# Reshaping a nanobody against a DUF2262 protein from Apibacter adventoris

A phenylalanine on a short strand marked this site on the DUF2262 domain-containing protein of Apibacter adventoris, with loops and a helix nearby. The binder was a 113-residue nanobody. All structures and binding outcomes here came from computation, and none was measured.

Target sequence: MNHMEFINNFQIKNNQLIGVMTIPNLYDSVEFSFNIEKKAADISDFKELINKSKDFIIQLDKNKISKITTFVSEEITDAAYEGIDYEYSKQDIYKLKNDLKIKRINFYNEDMIIFFESNKIFTEMKISCQMDYEFNIEDITVG

Starting nanobody: EVQLVESGGGVVQPGGSLRLSCVASRIDISDDWMAWYRQTPGNQRDWLATIIGENSIGYADSVKGRFTVSRDNAKNTVYLQMNSLRPEDTALYYCRDIDYDYWGQGTLVTVSS

Co-folded model of the target and the binder:
């Protein structure tokens, strides 16, 4: 396997390791944070979490990305049209799915929070998805 | 046994530059997390920069934009290029292999008029 440099431009701020990562199946750089429970003295305190997150990112193929964005799009679309006199369609979900872009991932020991942006459809909305390292979606937050 | 040997320290005026080298022996550091730290008297060692593999690089805020870490795997060596040096950069500078927790002996950098 070729060396894949999955994180770059990293630094420690506010007890977090922050930087930019490359997700192979997205072509775009994604912002990240690594968050540990103990007080971090230096970069080596994050090594275990970084390796765990690398394993997750390697498995994050196009099919997994599609399943995540589909689920997020369905939940947001359903919530957005709840209680109004409009029957949303699969095309509404498909349009949102194609507009979602992963902006940042905050990694924690047991799970992560994936932040999306929607630049055309829900431009001022914060969209996030809580996910474990086995690709189970635990929660979706819209604000 | 395994050794990391820093060199390139010295006395330099503010605004000057130095290039530190860290040569490893009896261990191949090509794939290791290699880092630079510094220490002033009475203080703990401060992390400055890390290079993972060839191109995964991070810096502490205090040195970002002024210091550059690099490696030459053919020479089993890691470098720290230090530019725009300031009096507060005066310290003993250490190389560390994070994967095995090996440290060098340090090389002294003094920045003064």
């Amino acid at each position: 396997m070729n060396h894949m440099e999955f994180i770059n431009n990293f630094q420690i701020k506010n007890n977090q390791l922050i930087g930019v990562m490359t997700i192979p199946n997205l072509y775009d750089s994604v912002e990240f944070s690594f968050n540990i429970e103990k007080k971090a003295a230096d970069i080596s305190d994050f090594k275990e979490l970084i390796n765990k997150s690398k394993d997750f990112i390697i498995q994050l193929d196009k099919n997994k990305i599609s399943k995540i964005t589909t689920f997020v799009s369905e939940e947001i679309t359903d919530a957005a049209y709840e209680g109004i006199d409009y029957e949303y369609s699969k095309q509404d979900i498909y349009k949102l799915k194609n507009d979602l872009k992963i902006k940042r991932i905050n990694f924690y020991n047991e799970d992560m929070i994936i932040f999306f942006e929607s630049n055309k459809i829900f431009t001022e909305m914060k969209i996030s998805c809580q996910m474990d390292y086995e690709f189970n979606i635990e929660d979706i937050t819209v604000g | 046994e395994v050794q990391l040997v820093e060199s390139g320290g010295g006395v330099v005026q503010p605004g000057g530059s130095l290039r530190l080298s860290c040569v490893a022996s009896r261990i191949d550091i090509s794939d290791d997390w290699m880092a630079w730290y510094r220490q002033t008297p009475g203080n703990q060692r401060d992390w400055l920069a890390t290079i993972i593999g060839e191109n995964s690089i991070g810096y502490a805020d205090s040195v970002k934009g002024r210091f550059t870490v690099s490696r030459d795997n053919a020479k089993n060596t890691v470098y720290l290029q230090m530019n725009s040096l300031r009096p507060e950069d005066t310290a003993l500078y250490y190389c560390r292999d994070i994967d095995y927790d090996y440290w060098g002996q340090g090389t002294l950098v003094t920045v003064s008029s």

Numbering runs sequentially along each chain, without an antibody scheme. Initially, the binder's CDR2 paired its backbone with the target strand at Phe10, while CDR1 and CDR3 met the helix bearing Ile43, Ser44, Lys47 and Ile50. Each round mutated the best design so far, called the reference.

## Round 1: p.Asp31Glu and p.Trp33Phe

In the binder's CDR1, Asp31 lay against target His3, and Trp33 against target Lys47 and Ile50. For the double variant, predicted binding improved, and it became the reference.

Glu31 only grazed the target's N-terminus, while Phe33 kept the tryptophan's partners and added target Ile43. The smaller ring may have suited the helix better, though neither mutation was tested alone.

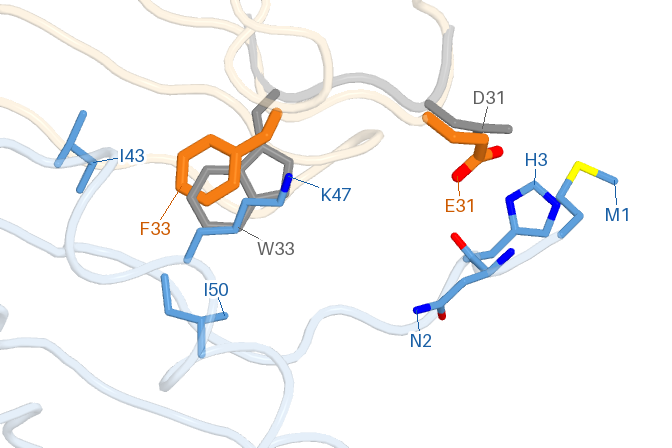
The p.Trp33Phe and p.Asp31Glu sites near target His3, Ile43, Lys47 and Ile50, with old side chains gray, new ones orange and target residues blue. Throughout, dashed lines are the polar contacts of just the one model drawn; a bond that most other predictions lack is treated as absent in the text.

## Round 2: p.Thr50Ala and p.Ile57Thr

In CDR2, Thr50 rested against target Phe10, and the backbone of Ile57 hydrogen-bonded to target Asn8, Asn9 and Phe10. The variant was expected to bind more tightly than the reference, and both mutations were carried forward.

Ala50 still met Phe10, Thr57 added a side-chain hydrogen bond to Asn8, and binder Ile52 reached target Ile7. Either the extra room beside the ring or the smaller, polar residue at 57 could have helped.

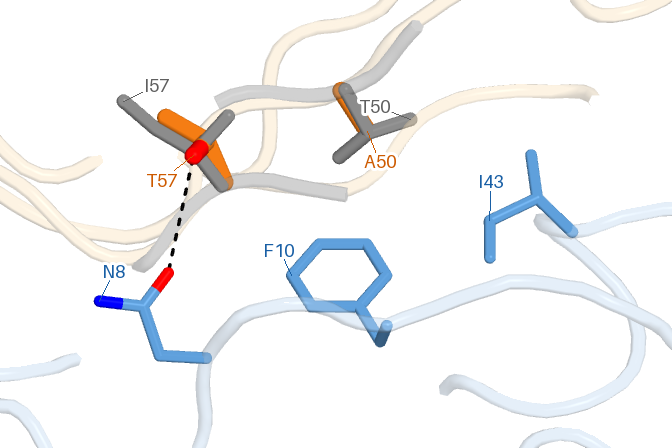
The p.Ile57Thr and p.Thr50Ala sites with target Asn8, Phe10 and Ile43.

## Round 3: p.Arg96Ala

Arg96 in CDR3 formed a salt bridge with target Asp42 and a hydrogen bond to target Ser44. Upon mutation, the complex was predicted to form less readily, so the reference stood.

Ala96 made no lasting contact. A methyl group could neither reach these residues nor offset the aspartate's charge, which probably explained the loss.

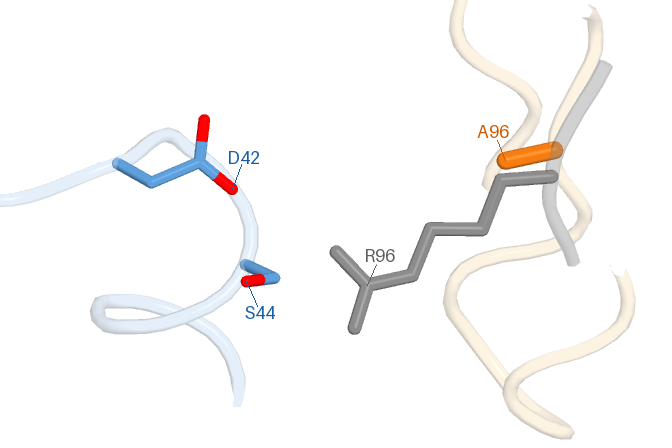
The p.Arg96Ala site with target Asp42 and Ser44.

## Round 4: p.Ser56Gly and p.Ile98Val

Ser56 in CDR2 hydrogen-bonded to the backbone of target Ile7, and Ile98 in CDR3 leaned on target Ser44 and Lys47. For this variant, modelled binding persisted about unchanged, and neither mutation was kept.

Gly56 only brushed the target loop. Val98 retained the isoleucine's partners and gained a backbone hydrogen bond to Lys47. The mutations may each have been neutral, or may have offset one another.

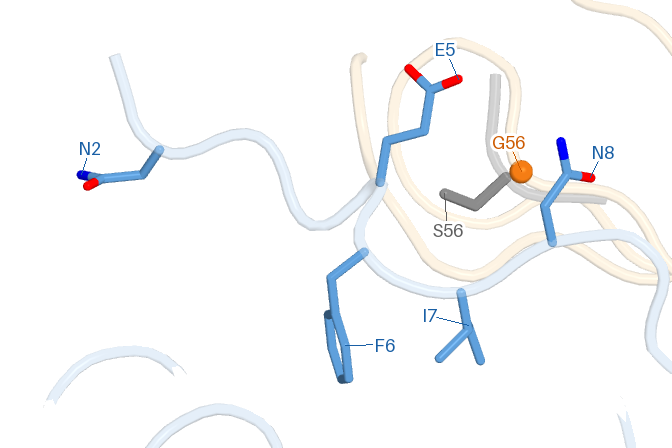
The p.Ser56Gly site with target Glu5, Phe6, Ile7 and Asn8.

## Round 5: p.Glu31Trp

Glu31 in CDR1 had no persistent partner on the target. The tryptophan variant was expected to bind about as well as the reference, which stayed.

Trp31 lay against target His3 and hydrogen-bonded to it, but binder Ile52 and Asn55 lost their packing with target Ile7 and Glu5. The new contacts may simply have been traded for old ones.

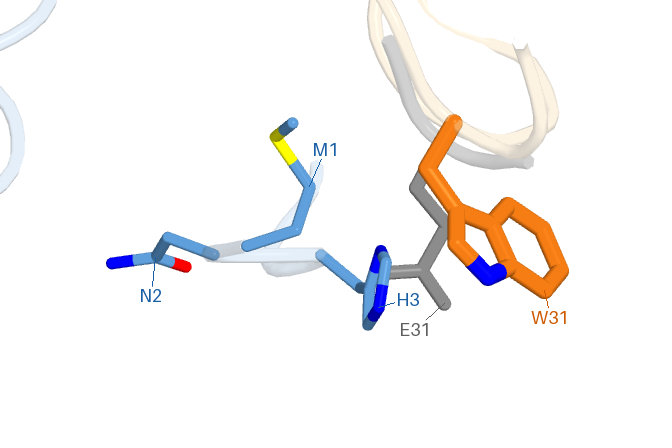
The p.Glu31Trp site with target Met1, Asn2 and His3.

## Round 6: p.Ser56Pro and p.Arg96Ser

Binder Ser56 bonded to the backbone of target Ile7, while Arg96 held target Asp42 and Ser44. Upon the double mutation, the complex was predicted to form far less readily, and the variant was dropped.

No reliable binding arrangement emerged, so its contacts could not be read. Losing the arginine had been costly before, and proline may also have constrained CDR2 next to the strand pairing.

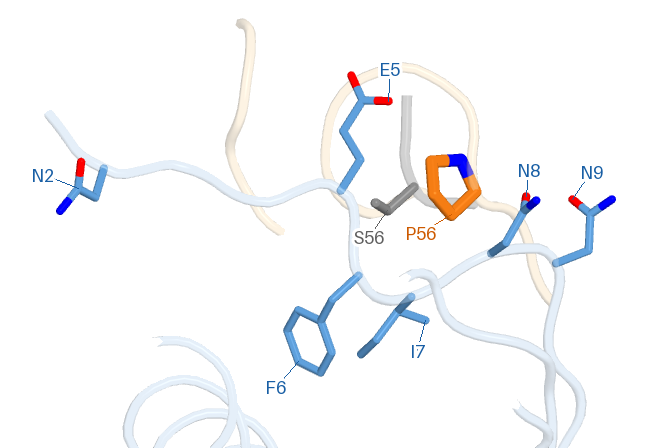
The p.Ser56Pro site with target Glu5, Ile7, Asn8 and Asn9.

## Round 7: p.Glu31Gln

This mutation removed the charge from binder Glu31, which lacked a stable target contact. Predicted binding stayed about the same, as did the reference.

Gln31 just skimmed target Asn2. With glutamate, glutamine and tryptophan all comparable, this position seemed to be a tolerant edge of the interface.

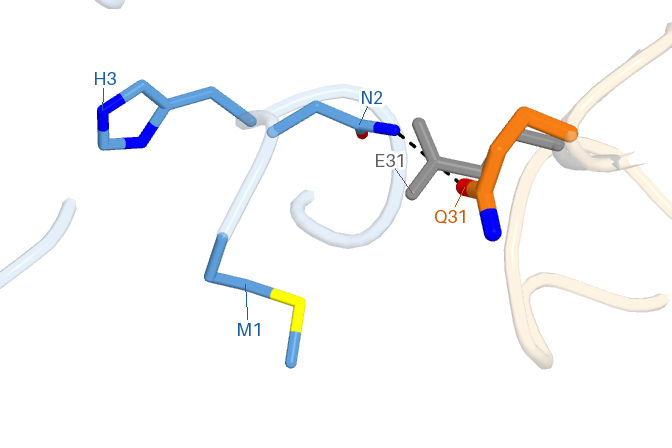
The p.Glu31Gln site with target Met1, Asn2 and His3.

## Round 8: p.Tyr59Ser and p.Ile98Leu

Tyr59 in CDR2 paired backbones with target Phe10, and Ile98 touched target Ser44 and Lys47. The variant was expected to bind much less tightly than the reference and was set aside.

Ser59 lost the pairing, while Leu98 reached target Ile43. Binder Ala50 moved from Phe10 to Ile43, and Phe33 lost Ile43. Either mutation might have loosened the fit along the strand.

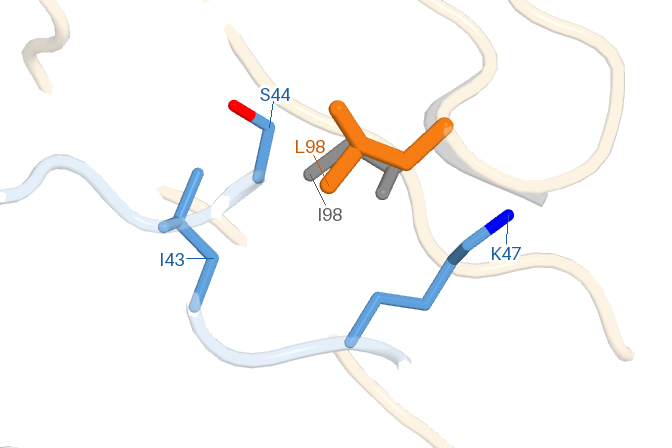
The p.Ile98Leu site with target Ile43, Ser44 and Lys47.

## Round 9: p.Ala50Leu

Binder Ala50 sat against the target's Phe10. Upon mutation to leucine, the modelled complex formed less readily, and alanine was retained.

Leu50 touched both Phe10 and target Ile43, but binder Thr57 lost its backbone bond to Phe10, and Phe33 lost Ile43. The larger side chain probably acted as a wedge, gaining contact at its neighbours' expense.

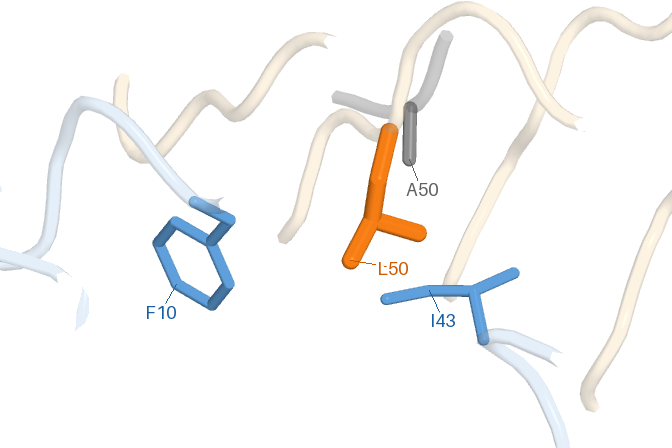
The p.Ala50Leu site with target Phe10 and Ile43.

## Round 10: p.Gly53Gln and p.Thr57Ser

In CDR2, Gly53 had no regular target partner, whereas Thr57 bonded to target Asn8, Asn9 and Phe10. For this variant, predicted binding deteriorated sharply, and it was discarded.

Gln53 hydrogen-bonded to the backbone of target Met4. Ser57 lost Asn8, and binder Ala50 and Tyr59 both lost Phe10. The loop may have needed glycine's flexibility, threonine's branched shape, or both.

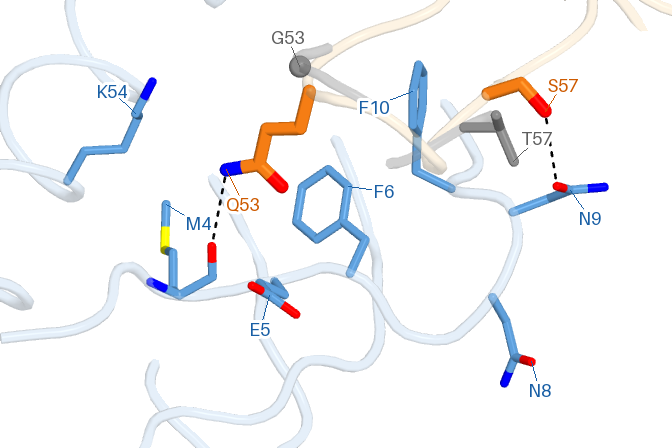
The p.Thr57Ser and p.Gly53Gln sites with target Met4, Asn8, Asn9 and Phe10.

## Round 11: p.Asn55Lys and p.Thr57Val

Asn55 in CDR2 touched and hydrogen-bonded to target Glu5, while Thr57 engaged target Asn8 and paired backbones with Asn9 and Phe10. The variant was expected to bind about as well as the reference, which was kept.

Lys55 stayed against Glu5 without forming a salt bridge. Val57 preserved the backbone bonds but had no hydroxyl for Asn8. Unless the lysine compensated, threonine's shape probably mattered more than its polarity.

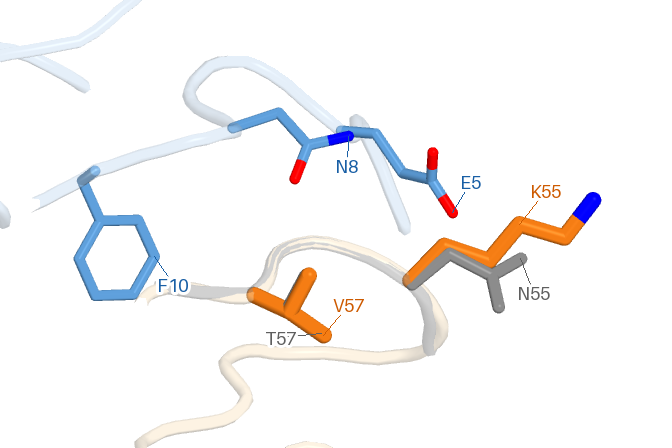
The p.Thr57Val and p.Asn55Lys sites with target Glu5, Asn8 and Phe10.

## Round 12: p.Ser56Gly

Binder Ser56, hydrogen-bonded to the backbone of target Ile7, was now mutated alone. Upon this mutation, the complex was predicted to form more readily, and the variant became the reference.

The contacts did not explain the gain: Gly56 scarcely met the target, and binder Thr57 lost its side-chain bond to target Asn8. Glycine may have relieved crowding or backbone strain. By comparison, p.Ile98Val had apparently cancelled this benefit in round 4.

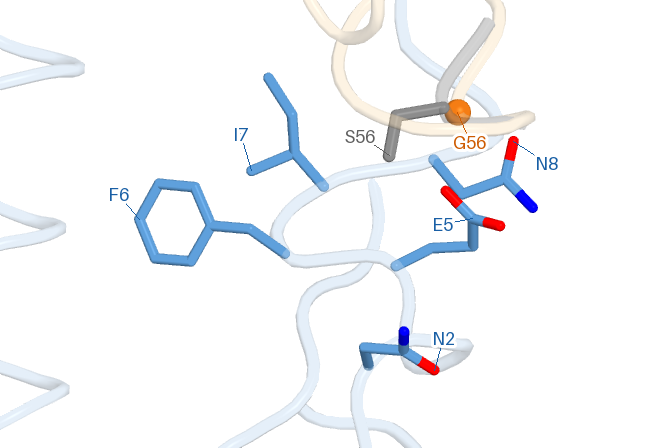
The p.Ser56Gly site with target Glu5, Phe6, Ile7 and Asn8.

## Round 13: p.Gly56Met and p.Thr57Ile

Binder Gly56 lightly touched target Glu5, Ile7, Asn8 and Phe10, beside the backbone bonds of Thr57. For the double variant, computed binding deteriorated greatly, and the reference held.

The nanobody shifted, with Met56 against target Phe32, Phe34 and Lys54, and Ile57 without a consistent contact. The added bulk probably did not fit along the original strand pairing.

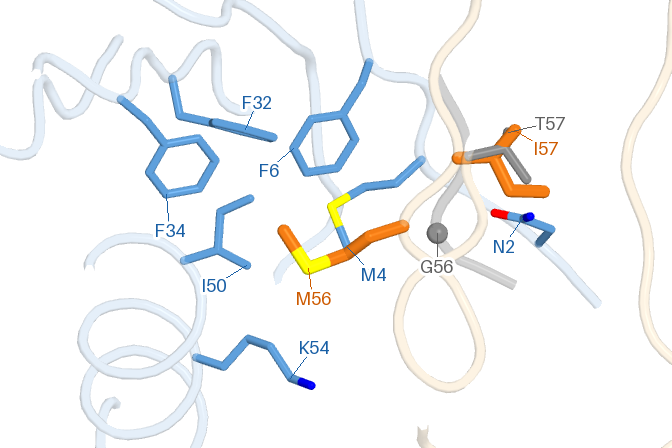
The p.Gly56Met and p.Thr57Ile sites with target Phe32, Phe34 and Lys54, the old binder laid onto the new pose.

## Round 14: p.Phe33Trp and p.Gly56Leu

Binder Phe33 lay against target Ile43 and Ile50, while Gly56 skirted the loop before target Phe10. The variant was expected to bind far less tightly than the reference and was not kept.

Again the nanobody moved. Trp33 added target Met4 and Lys47, and Leu56 met target Met4, Ile7, Asn9 and Phe10, but binder Ala50 lost Phe10. Since the starting design had accommodated tryptophan, leucine was the likelier cause of the shift.

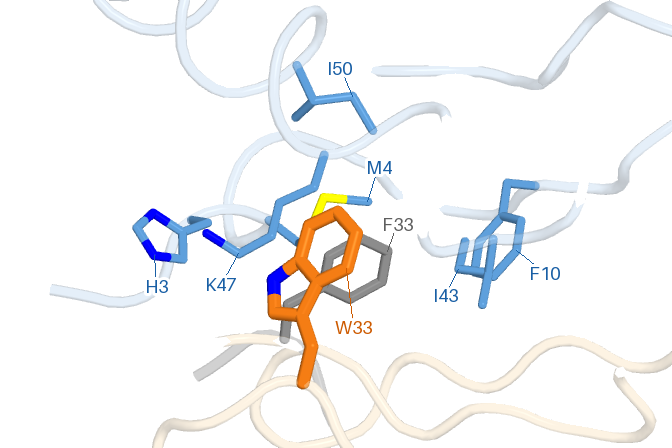
The p.Phe33Trp site with target Met4, Ile43, Lys47 and Ile50.

## Round 15: p.Gly56Met and p.Ile98Val

Binder Gly56 made only glancing contact with the target loop, and Ile98 rested against target Ser44 and Lys47. Upon both mutations, the modelled complex formed far less readily, so neither was adopted.

In a displaced pose, Met56 met target Phe6, Val98 kept only Ser44, and binder Ala50 left target Phe10. Valine had carried a smaller apparent cost earlier, which pointed mainly to bulk at 56.

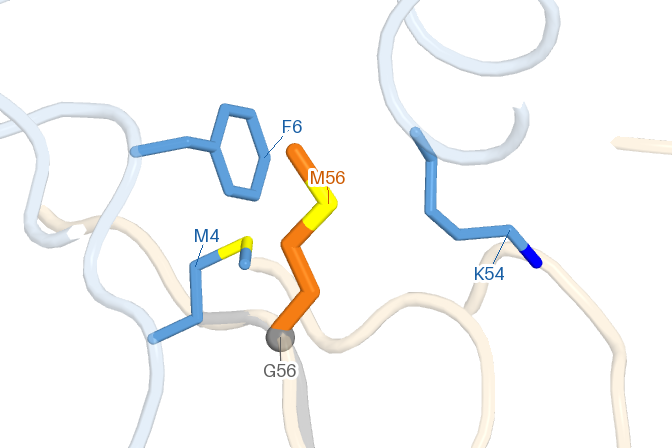
The p.Gly56Met site with target Met4, Phe6 and Lys54, the old binder laid onto the new pose.

## Round 16: p.Thr57Ile and p.Ile98Leu

Binder Thr57 bonded through its backbone to target Asn8, Asn9 and Phe10, and Ile98 contacted target Ser44 and Lys47. For this variant, predicted binding deteriorated markedly, leaving the reference in place.

Ile57 kept the Phe10 bond but lost Asn8, and Leu98 exchanged Lys47 for target Ile43. As in round 8, binder Phe33 lost Ile43 and Ala50 left Phe10. Leucine may have crowded Ile43 both times, although it was never tested alone.

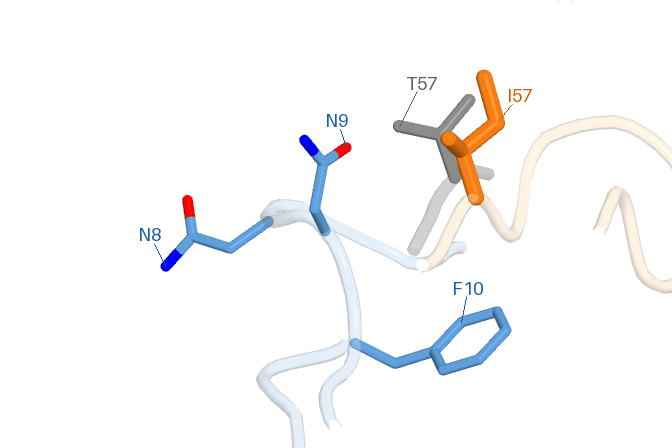
The p.Thr57Ile site with target Asn8, Asn9 and Phe10.

## What the target wanted from a binder

The best design came from round 12 and carried p.Asp31Glu, p.Trp33Phe, p.Thr50Ala, p.Ser56Gly and p.Ile57Thr. It was predicted to bind far better than the start, with a confidently modelled interface.

Final nanobody: EVQLVESGGGVVQPGGSLRLSCVASRIDISEDFMAWYRQTPGNQRDWLAAIIGENGTGYADSVKGRFTVSRDNAKNTVYLQMNSLRPEDTALYYCRDIDYDYWGQGTLVTVSS

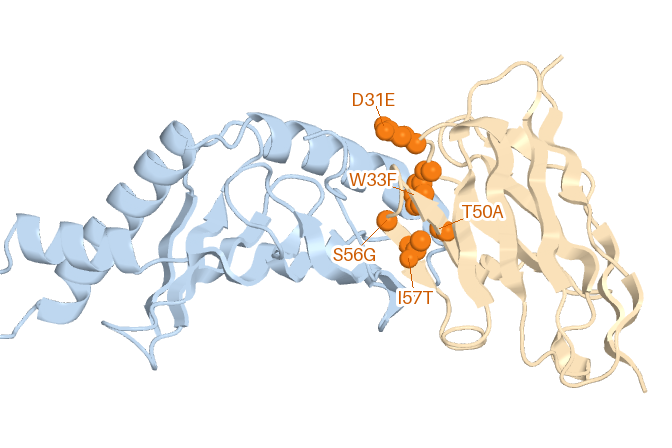
The final complex, with the target pale blue, the binder pale orange and the side chains that differ from the start as orange spheres.

Along the target strand, the predictions favored a compact CDR2, with the backbones of binder residues 57 and 59 paired to target Phe10. That meant alanine at 50, glycine at 56 and a small branched residue at 57, threonine or perhaps valine. Gly53 and Tyr59 seemed safest left alone, while Ile52 covered target Ile7 and Phe10.

Around the helix, they favored arginine at binder position 96 for target Asp42 and Ser44, isoleucine at 98 for Ser44 and Lys47, and, less certainly, phenylalanine at 33 for Ile43 and Ile50. Framework Tyr37 bonded to target Asp42 and Trp47 covered target Ile12 and Ile43, though neither was varied. Binder position 31 tolerated quite different side chains.

The predictions argued against losing Arg96 or placing leucine at 50 and, from paired mutations only, against bulk or proline at 56 and leucine at 98. Extra contacts brought no predicted benefit when they disturbed the fit around target Phe10.